# Redesigning a minibinder against a PPC domain-containing protein

Target, a PPC domain-containing protein from Bacillota: MKETRVQYATGEIGKTVAGRLLPGTDLITGIEEICKANDITYASIANCFGSFQEAAYMYLVPQEESVVGAGYGELFVADGPVEFLNGTGVVCQRDGDYDTHFHATMCDKEGKVFGGHMVKDKTPVLTTVDLVINEVKHVHMYRDYDKETELIQFNPKAKA

Starting binder: LSPEEQKQITQILKRLRKLLARVEKKIAKLKAKGDPADDSVIVQLEFLEDALNAFIKDLERKQAENEPIDFAEYRDRLKRAGKRFKRILAQ

The predicted pose of the binder on its target:
Amino acid sequence: MKETRVQYATGEIGKTVAGRLLPGTDLITGIEEICKANDITYASIANCFGSFQEAAYMYLVPQEESVVGAGYGELFVADGPVEFLNGTGVVCQRDGDYDTHFHATMCDKEGKVFGGHMVKDKTPVLTTVDLVINEVKHVHMYRDYDKETELIQFNPKAKA
Amino acid sequence: LSPEEQKQITQILKRLRKLLARVEKKIAKLKAKGDPADDSVIVQLEFLEDALNAFIKDLERKQAENEPIDFAEYRDRLKRAGKRFKRILAQ
């Protein structure tokens, strides 16, 4: 009998923060600063959308040397204005610092839809990014080395 | 772990640390140059740096806790990390 391969820990939603990133603020830096200001160590991004001056992202491509056969390729930078259609992520900790894993769907001035893994410090807000952040309590949300994939991965742990 | 197995772990760690040092040196060189054309390579190297640090930390923990490891598996993982470095540099 084949077992479903899942890893999880059960917690509860803590405080909710409704917020806005202002023009010039980096997407990920802004999220993490809001979390820090509100004593939120672990969070889910419930809503997140707006616009960017430019956006840096990566996505998976085939890689024969990867144990899973794929890895991140080139960094792409979309010149603005960029519509930030939707994004979500997990705000985690790695080695005592925030490490946010965030993916976005966007479109450019030609209406072409694109996106992927967002890169910190390279995606400043154009007009606004509106967001809702939910604290996750009673769970440790780490990102650290995963032997099976040989990559940094989400590692939720039960809180003792 | 036997004395021979401890020596093998130490050898793998030495090779990992050498690879990490090469990655760190390349990142520093490219950042000092300041050419925006290198941003993609820098980001990819930083991802590799993170993975190598985590790999080293995991192996150090296993060595300290005397936890058995599959040496062929770990040597293959090191080899794949080296190939990833070469691929990034070939761009």

All structures were computed, and each effect came from comparing predicted interfaces rather than from measurement.

## Mutant 1: Ser40Gln and Arg77Lys

Binder Ser40, in helix 2, packed on target Leu75 and hydrogen-bonded to its backbone. Binder Arg77, in helix 3, touched the target's Tyr145, Lys147 and Glu150. When both edits were introduced, predicted binding weakened. No reliable binding mode emerged, so the cause was unclear, and the starting binder remained the working design.

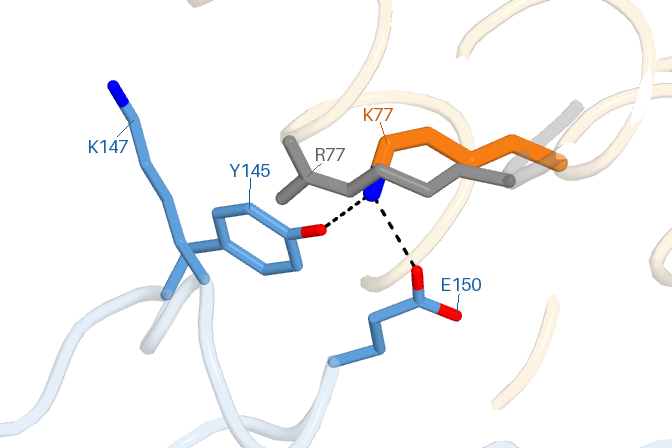
Arg77Lys (old side chain gray, new one orange) with target Tyr145, Lys147 and Glu150 in blue. Dashes in these pictures mark polar contacts in a single prediction; the discussion ignores those that don't recur across predictions.

## Mutant 2: Asp39Glu

Asp39, in helix 2, formed a salt bridge with target Lys122. With Asp39Glu, predicted binding stayed put. The longer acid kept the bridge and also reached target Leu75, suggesting that either length would serve. The edit was not kept.

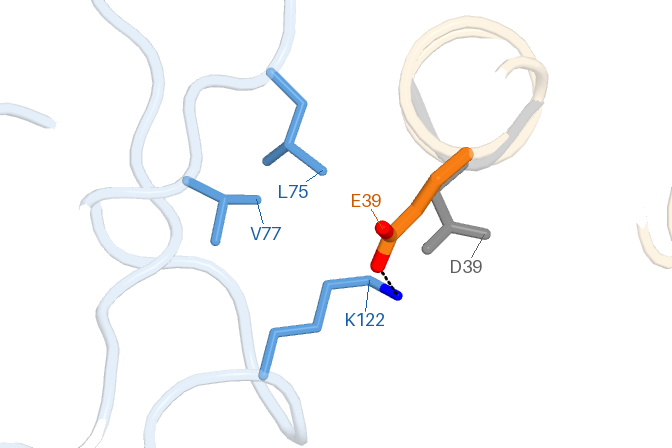
Asp39Glu with target Leu75, Val77 and Lys122.

## Mutant 3: Phe55Trp and Arg80Asp

Phe55, in helix 2, rested on target Tyr145, while Arg80, in helix 3, touched target Val67 and paired with Glu150. This mutant was predicted to lower affinity and was discarded. Its placement on the target was uncertain; either the bulkier ring or an acid facing Glu150 could have been responsible.

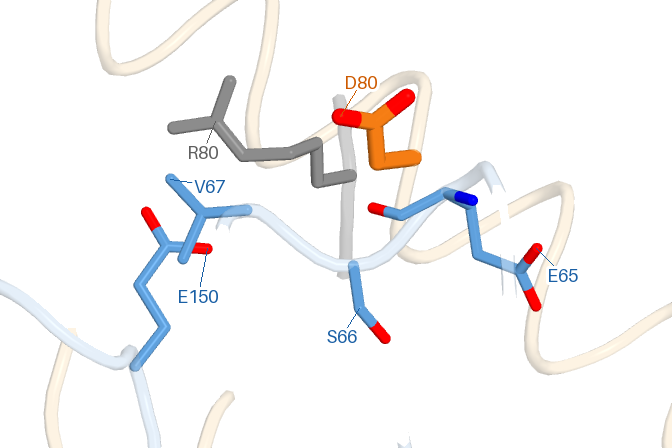
Arg80Asp with target Glu65, Ser66, Val67 and Glu150.

## Mutant 4: Phe47Met and Glu73Asp

Phe47, in helix 2, lay against the target's strand residues Met58 and Tyr72. Glu73, in helix 3, paired with target Lys147. The predicted binding verdict was favorable, and this became the working design. Both new residues kept the same partners, so the contacts did not explain the gain.

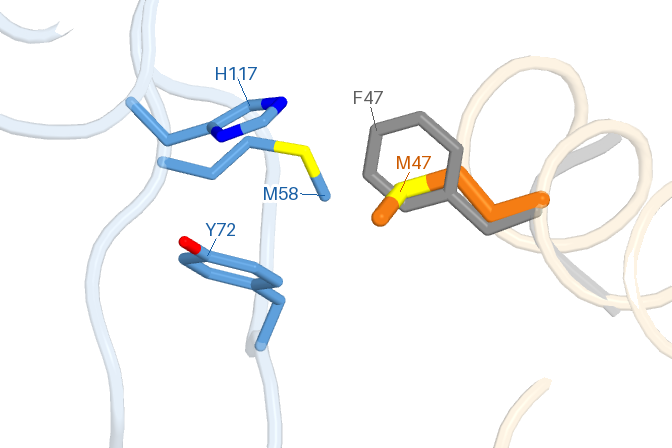
Phe47Met with target Met58, Tyr72 and His117.

## Mutant 5: Met47Ser and Arg77Thr

Met47 covered target Met58 and Tyr72. Arg77 bridged to target Glu150 but lay near the like charge of Lys147. The two edits left predicted binding essentially unchanged and were not kept. Ser47 made no lasting contact, while Thr77 hydrogen-bonded to Glu150. Relief of repulsion may have offset the lost packing.

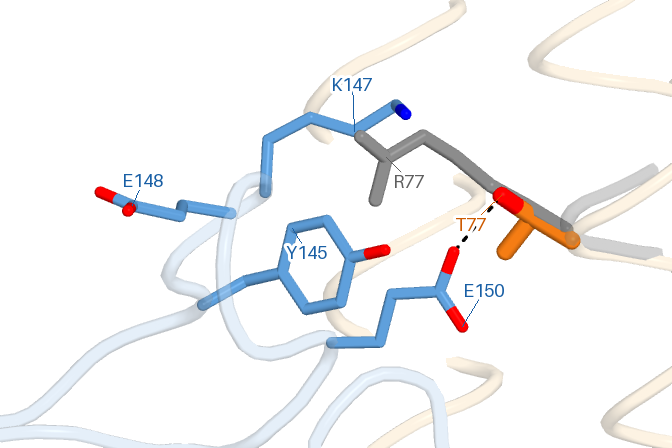
Arg77Thr with target Tyr145, Lys147, Glu148 and Glu150.

## Mutant 6: Ser40Ala and Arg77Asp

Ser40 bonded to the backbone of target Leu75, and Arg77 sat between the target's Lys147 and Glu150. With these edits, predicted binding went down sharply, and the mutant was dropped. The model gave no dependable complex, and this mutant alone could not separate the lost hydroxyl from the reversed charge.

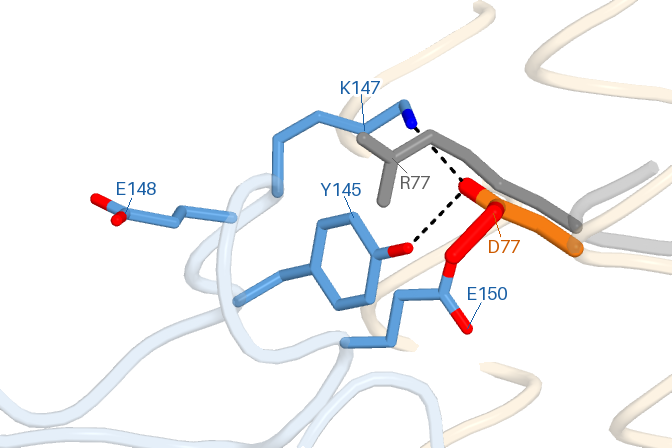
Arg77Asp with target Tyr145, Lys147, Glu148 and Glu150.

## Mutant 7: Arg77Asp

Arg77, with its salt bridge to target Glu150 and backbone hydrogen bond to Lys147, was now changed alone. The mutant was predicted to enhance affinity and became the working design. Asp77 paired with target Lys147 and hydrogen-bonded to Tyr145, which apparently outweighed its closeness to the acidic Glu150. The comparison traced mutant 6's decline to Ser40Ala, probably because alanine has no hydroxyl to offer the target's backbone.

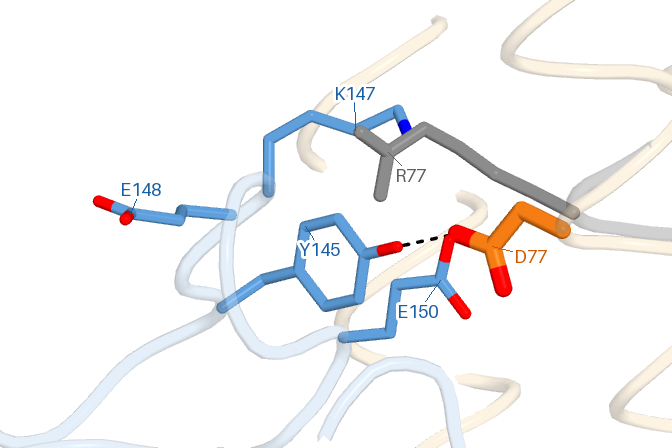
Arg77Asp with target Tyr145, Lys147, Glu148 and Glu150.

## Mutant 8: Ala54Gly and Arg84His

Ala54, in helix 2, touched target Tyr145 and Ile152, while Arg84, in helix 3, only grazed target Glu65. The modelled effect on binding was favorable, and both edits were carried forward. Gly54 made little contact, but His84 packed on Glu65 and hydrogen-bonded to it. A better hold on that loop or a closer approach of helix 2 may have helped, though neither edit was made alone.

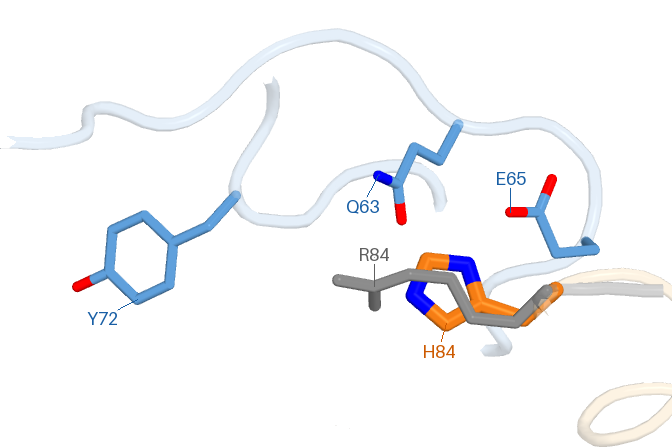
Arg84His with target Gln63, Glu65 and Tyr72.

## Mutant 9: Asp58Phe

Binder Asp58, in helix 2, leaned on target Tyr145. When Asp58Phe was introduced, predicted binding hardly moved. The ring touched target Lys147 as well as Tyr145, but the extra contact seemed to add little, and aspartate stayed.

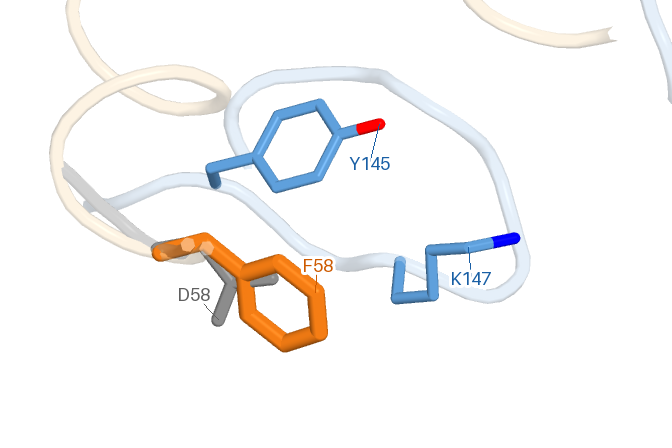
Asp58Phe with target Tyr145 and Lys147.

## Mutant 10: Ser40Asn and Asp77Phe

Ser40 hydrogen-bonded to target Leu75, and Asp77 paired with target Lys147. With both replaced, predicted binding fell steeply, and the mutant was set aside. Asn40 kept the backbone bond and also touched target Glu74, whereas Phe77 contacted only Glu150. Binder Val43, Asp58 and Tyr74 also lost contacts. The missing salt bridge may have contributed, but mutant 5 had managed without one there, so a poor fit of either larger residue was also plausible.

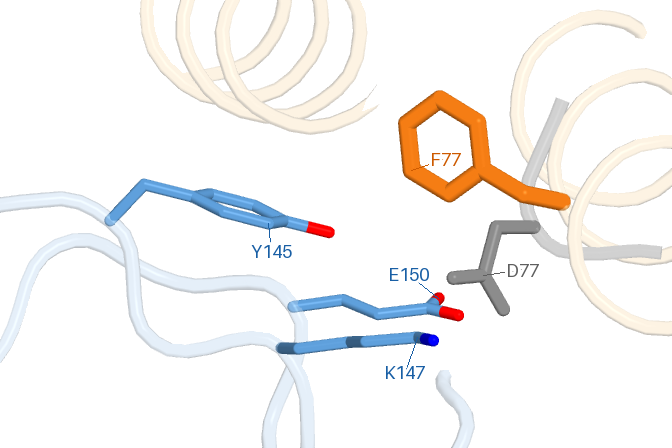
Asp77Phe with target Tyr145, Lys147 and Glu150.

## Mutant 11: Ala51Asn and Phe55Ala

Ala51, in helix 2, just brushed the target's Tyr145, Glu150 and Ile152, and Phe55 packed on Tyr145. The mutant was modelled as affinity-enhancing and became the working design. Asn51 packed on target Leu151 and hydrogen-bonded to the backbone of Ile152, while Ala55 still reached Tyr145. An amide suits exposed strand backbone, and the smaller neighbor may have made room, but their contributions were not separated.

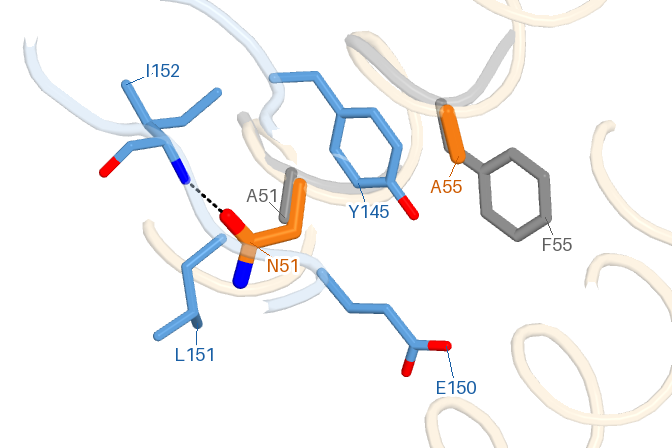
Ala51Asn and Phe55Ala with target Tyr145, Glu150, Leu151 and Ile152.

## Mutant 12: Asp38Asn

Asp38, in helix 2, had no consistent partner on the target. For Asp38Asn, the predicted verdict was neutral. Asparagine found no partner either, suggesting that charge mattered little here, and the edit was not retained.

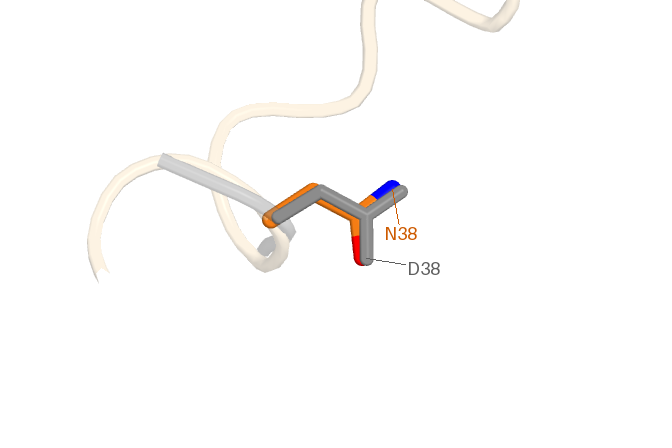
Asp38Asn, with no target residue close enough to draw.

## Mutant 13: Asp73Phe and Arg87Gln

Asp73 paired with target Lys147. Arg87, in helix 3, touched target Gln63 and formed a salt bridge with Glu65. Introducing both edits greatly weakened predicted binding, so neither was kept. Phe73 packed on Lys147 and Glu150, and Gln87 scarcely reached Glu65. Binder Asp77 also lost its salt bridge, and His84 its hydrogen bond. Helix 3 had probably loosened at both target loops.

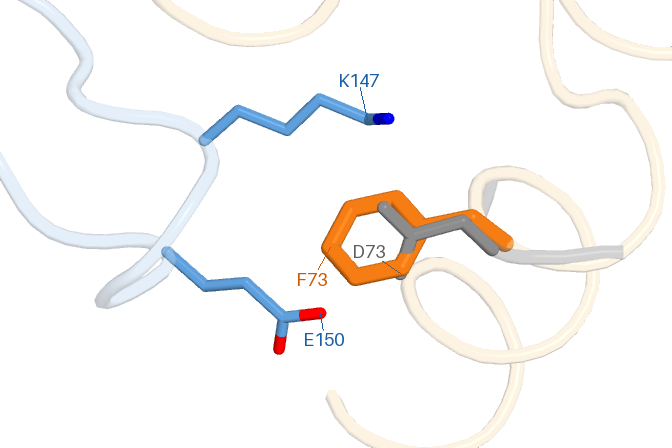
Asp73Phe with target Lys147 and Glu150.

## Mutant 14: His84Arg

His84 hydrogen-bonded to target Glu65. With arginine restored, predicted binding held steady, and histidine stayed. Arg84 formed a salt bridge with Glu65, touched target Gln63 and bonded to the backbone of Tyr72. Either residue evidently suited this loop, hinting that mutant 8 owed more to Ala54Gly, although the surrounding sequence had since changed.

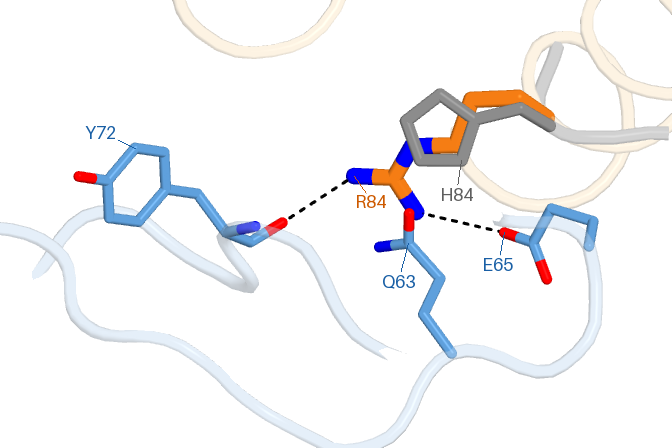
His84Arg with target Gln63, Glu65 and Tyr72.

## Mutant 15: Lys83Ala and His84Arg

Lys83, in helix 3, and His84 both lay against target Glu65. This mutant was predicted to preserve affinity and was not adopted. Arg84 repeated its contacts from mutant 14, while Ala83 nearly lost touch with Glu65, so the lysine's packing appeared dispensable alongside Arg84.

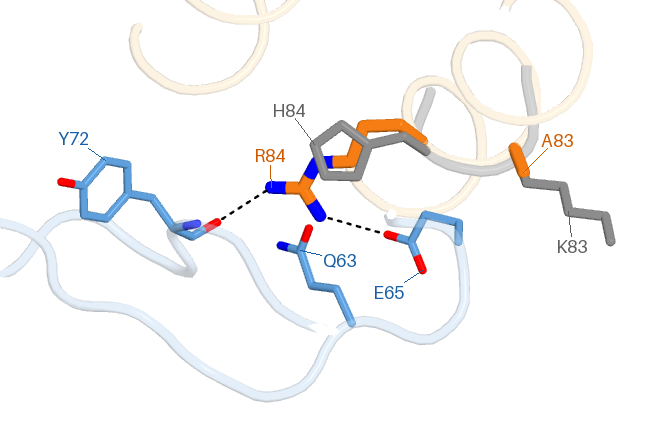
Lys83Ala and His84Arg with target Gln63, Glu65 and Tyr72.

## What the predictions favor

The best design was mutant 11, carrying Phe47Met, Ala51Asn, Ala54Gly, Phe55Ala, Glu73Asp, Arg77Asp and Arg84His. Its interface was confidently modelled, and its predicted binding was far better than that of the starting binder.

Final binder: LSPEEQKQITQILKRLRKLLARVEKKIAKLKAKGDPADDSVIVQLEMLEDNLNGAIKDLERKQAENEPIDFADYRDDLKRAGKHFKRILAQ

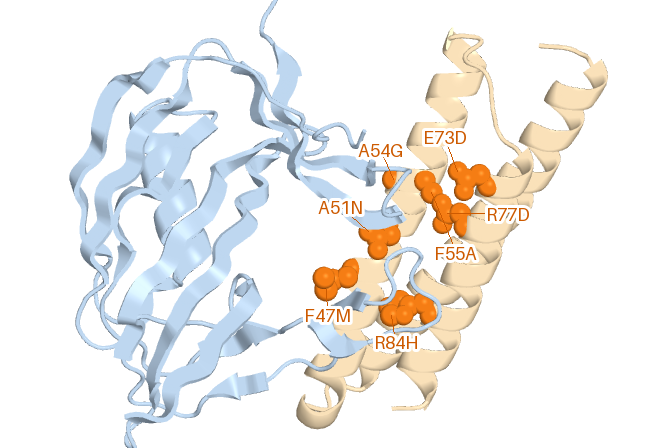
The final complex, with the target pale blue, the binder pale orange and the side chains that differ from the start as orange spheres.

On binder helix 2, the predictions favored hydrogen bonds to the target's backbone, from Ser40 to Leu75 and from Asn51 to Ile152. Nonpolar Val43 and Met47 covered target Met58, and small residues at 54 and 55 suited the surface around target Tyr145. Binder Asp39, Asp50 and Lys57 paired with the target's Lys122, Arg94 and Asp95, although only the first was varied.

On helix 3, they favored complementary charge: aspartates at 73 and 77 for target Lys147, Arg80 for Glu150, and Arg87 with histidine or arginine at 84 for Glu65. The clearest change to avoid was alanine at 40. With less certainty, because these edits came in pairs, the predictions also disfavored other replacements of Ser40, tryptophan at 55, phenylalanine at 73 or 77, and loss of the positive charge at 80 or 87.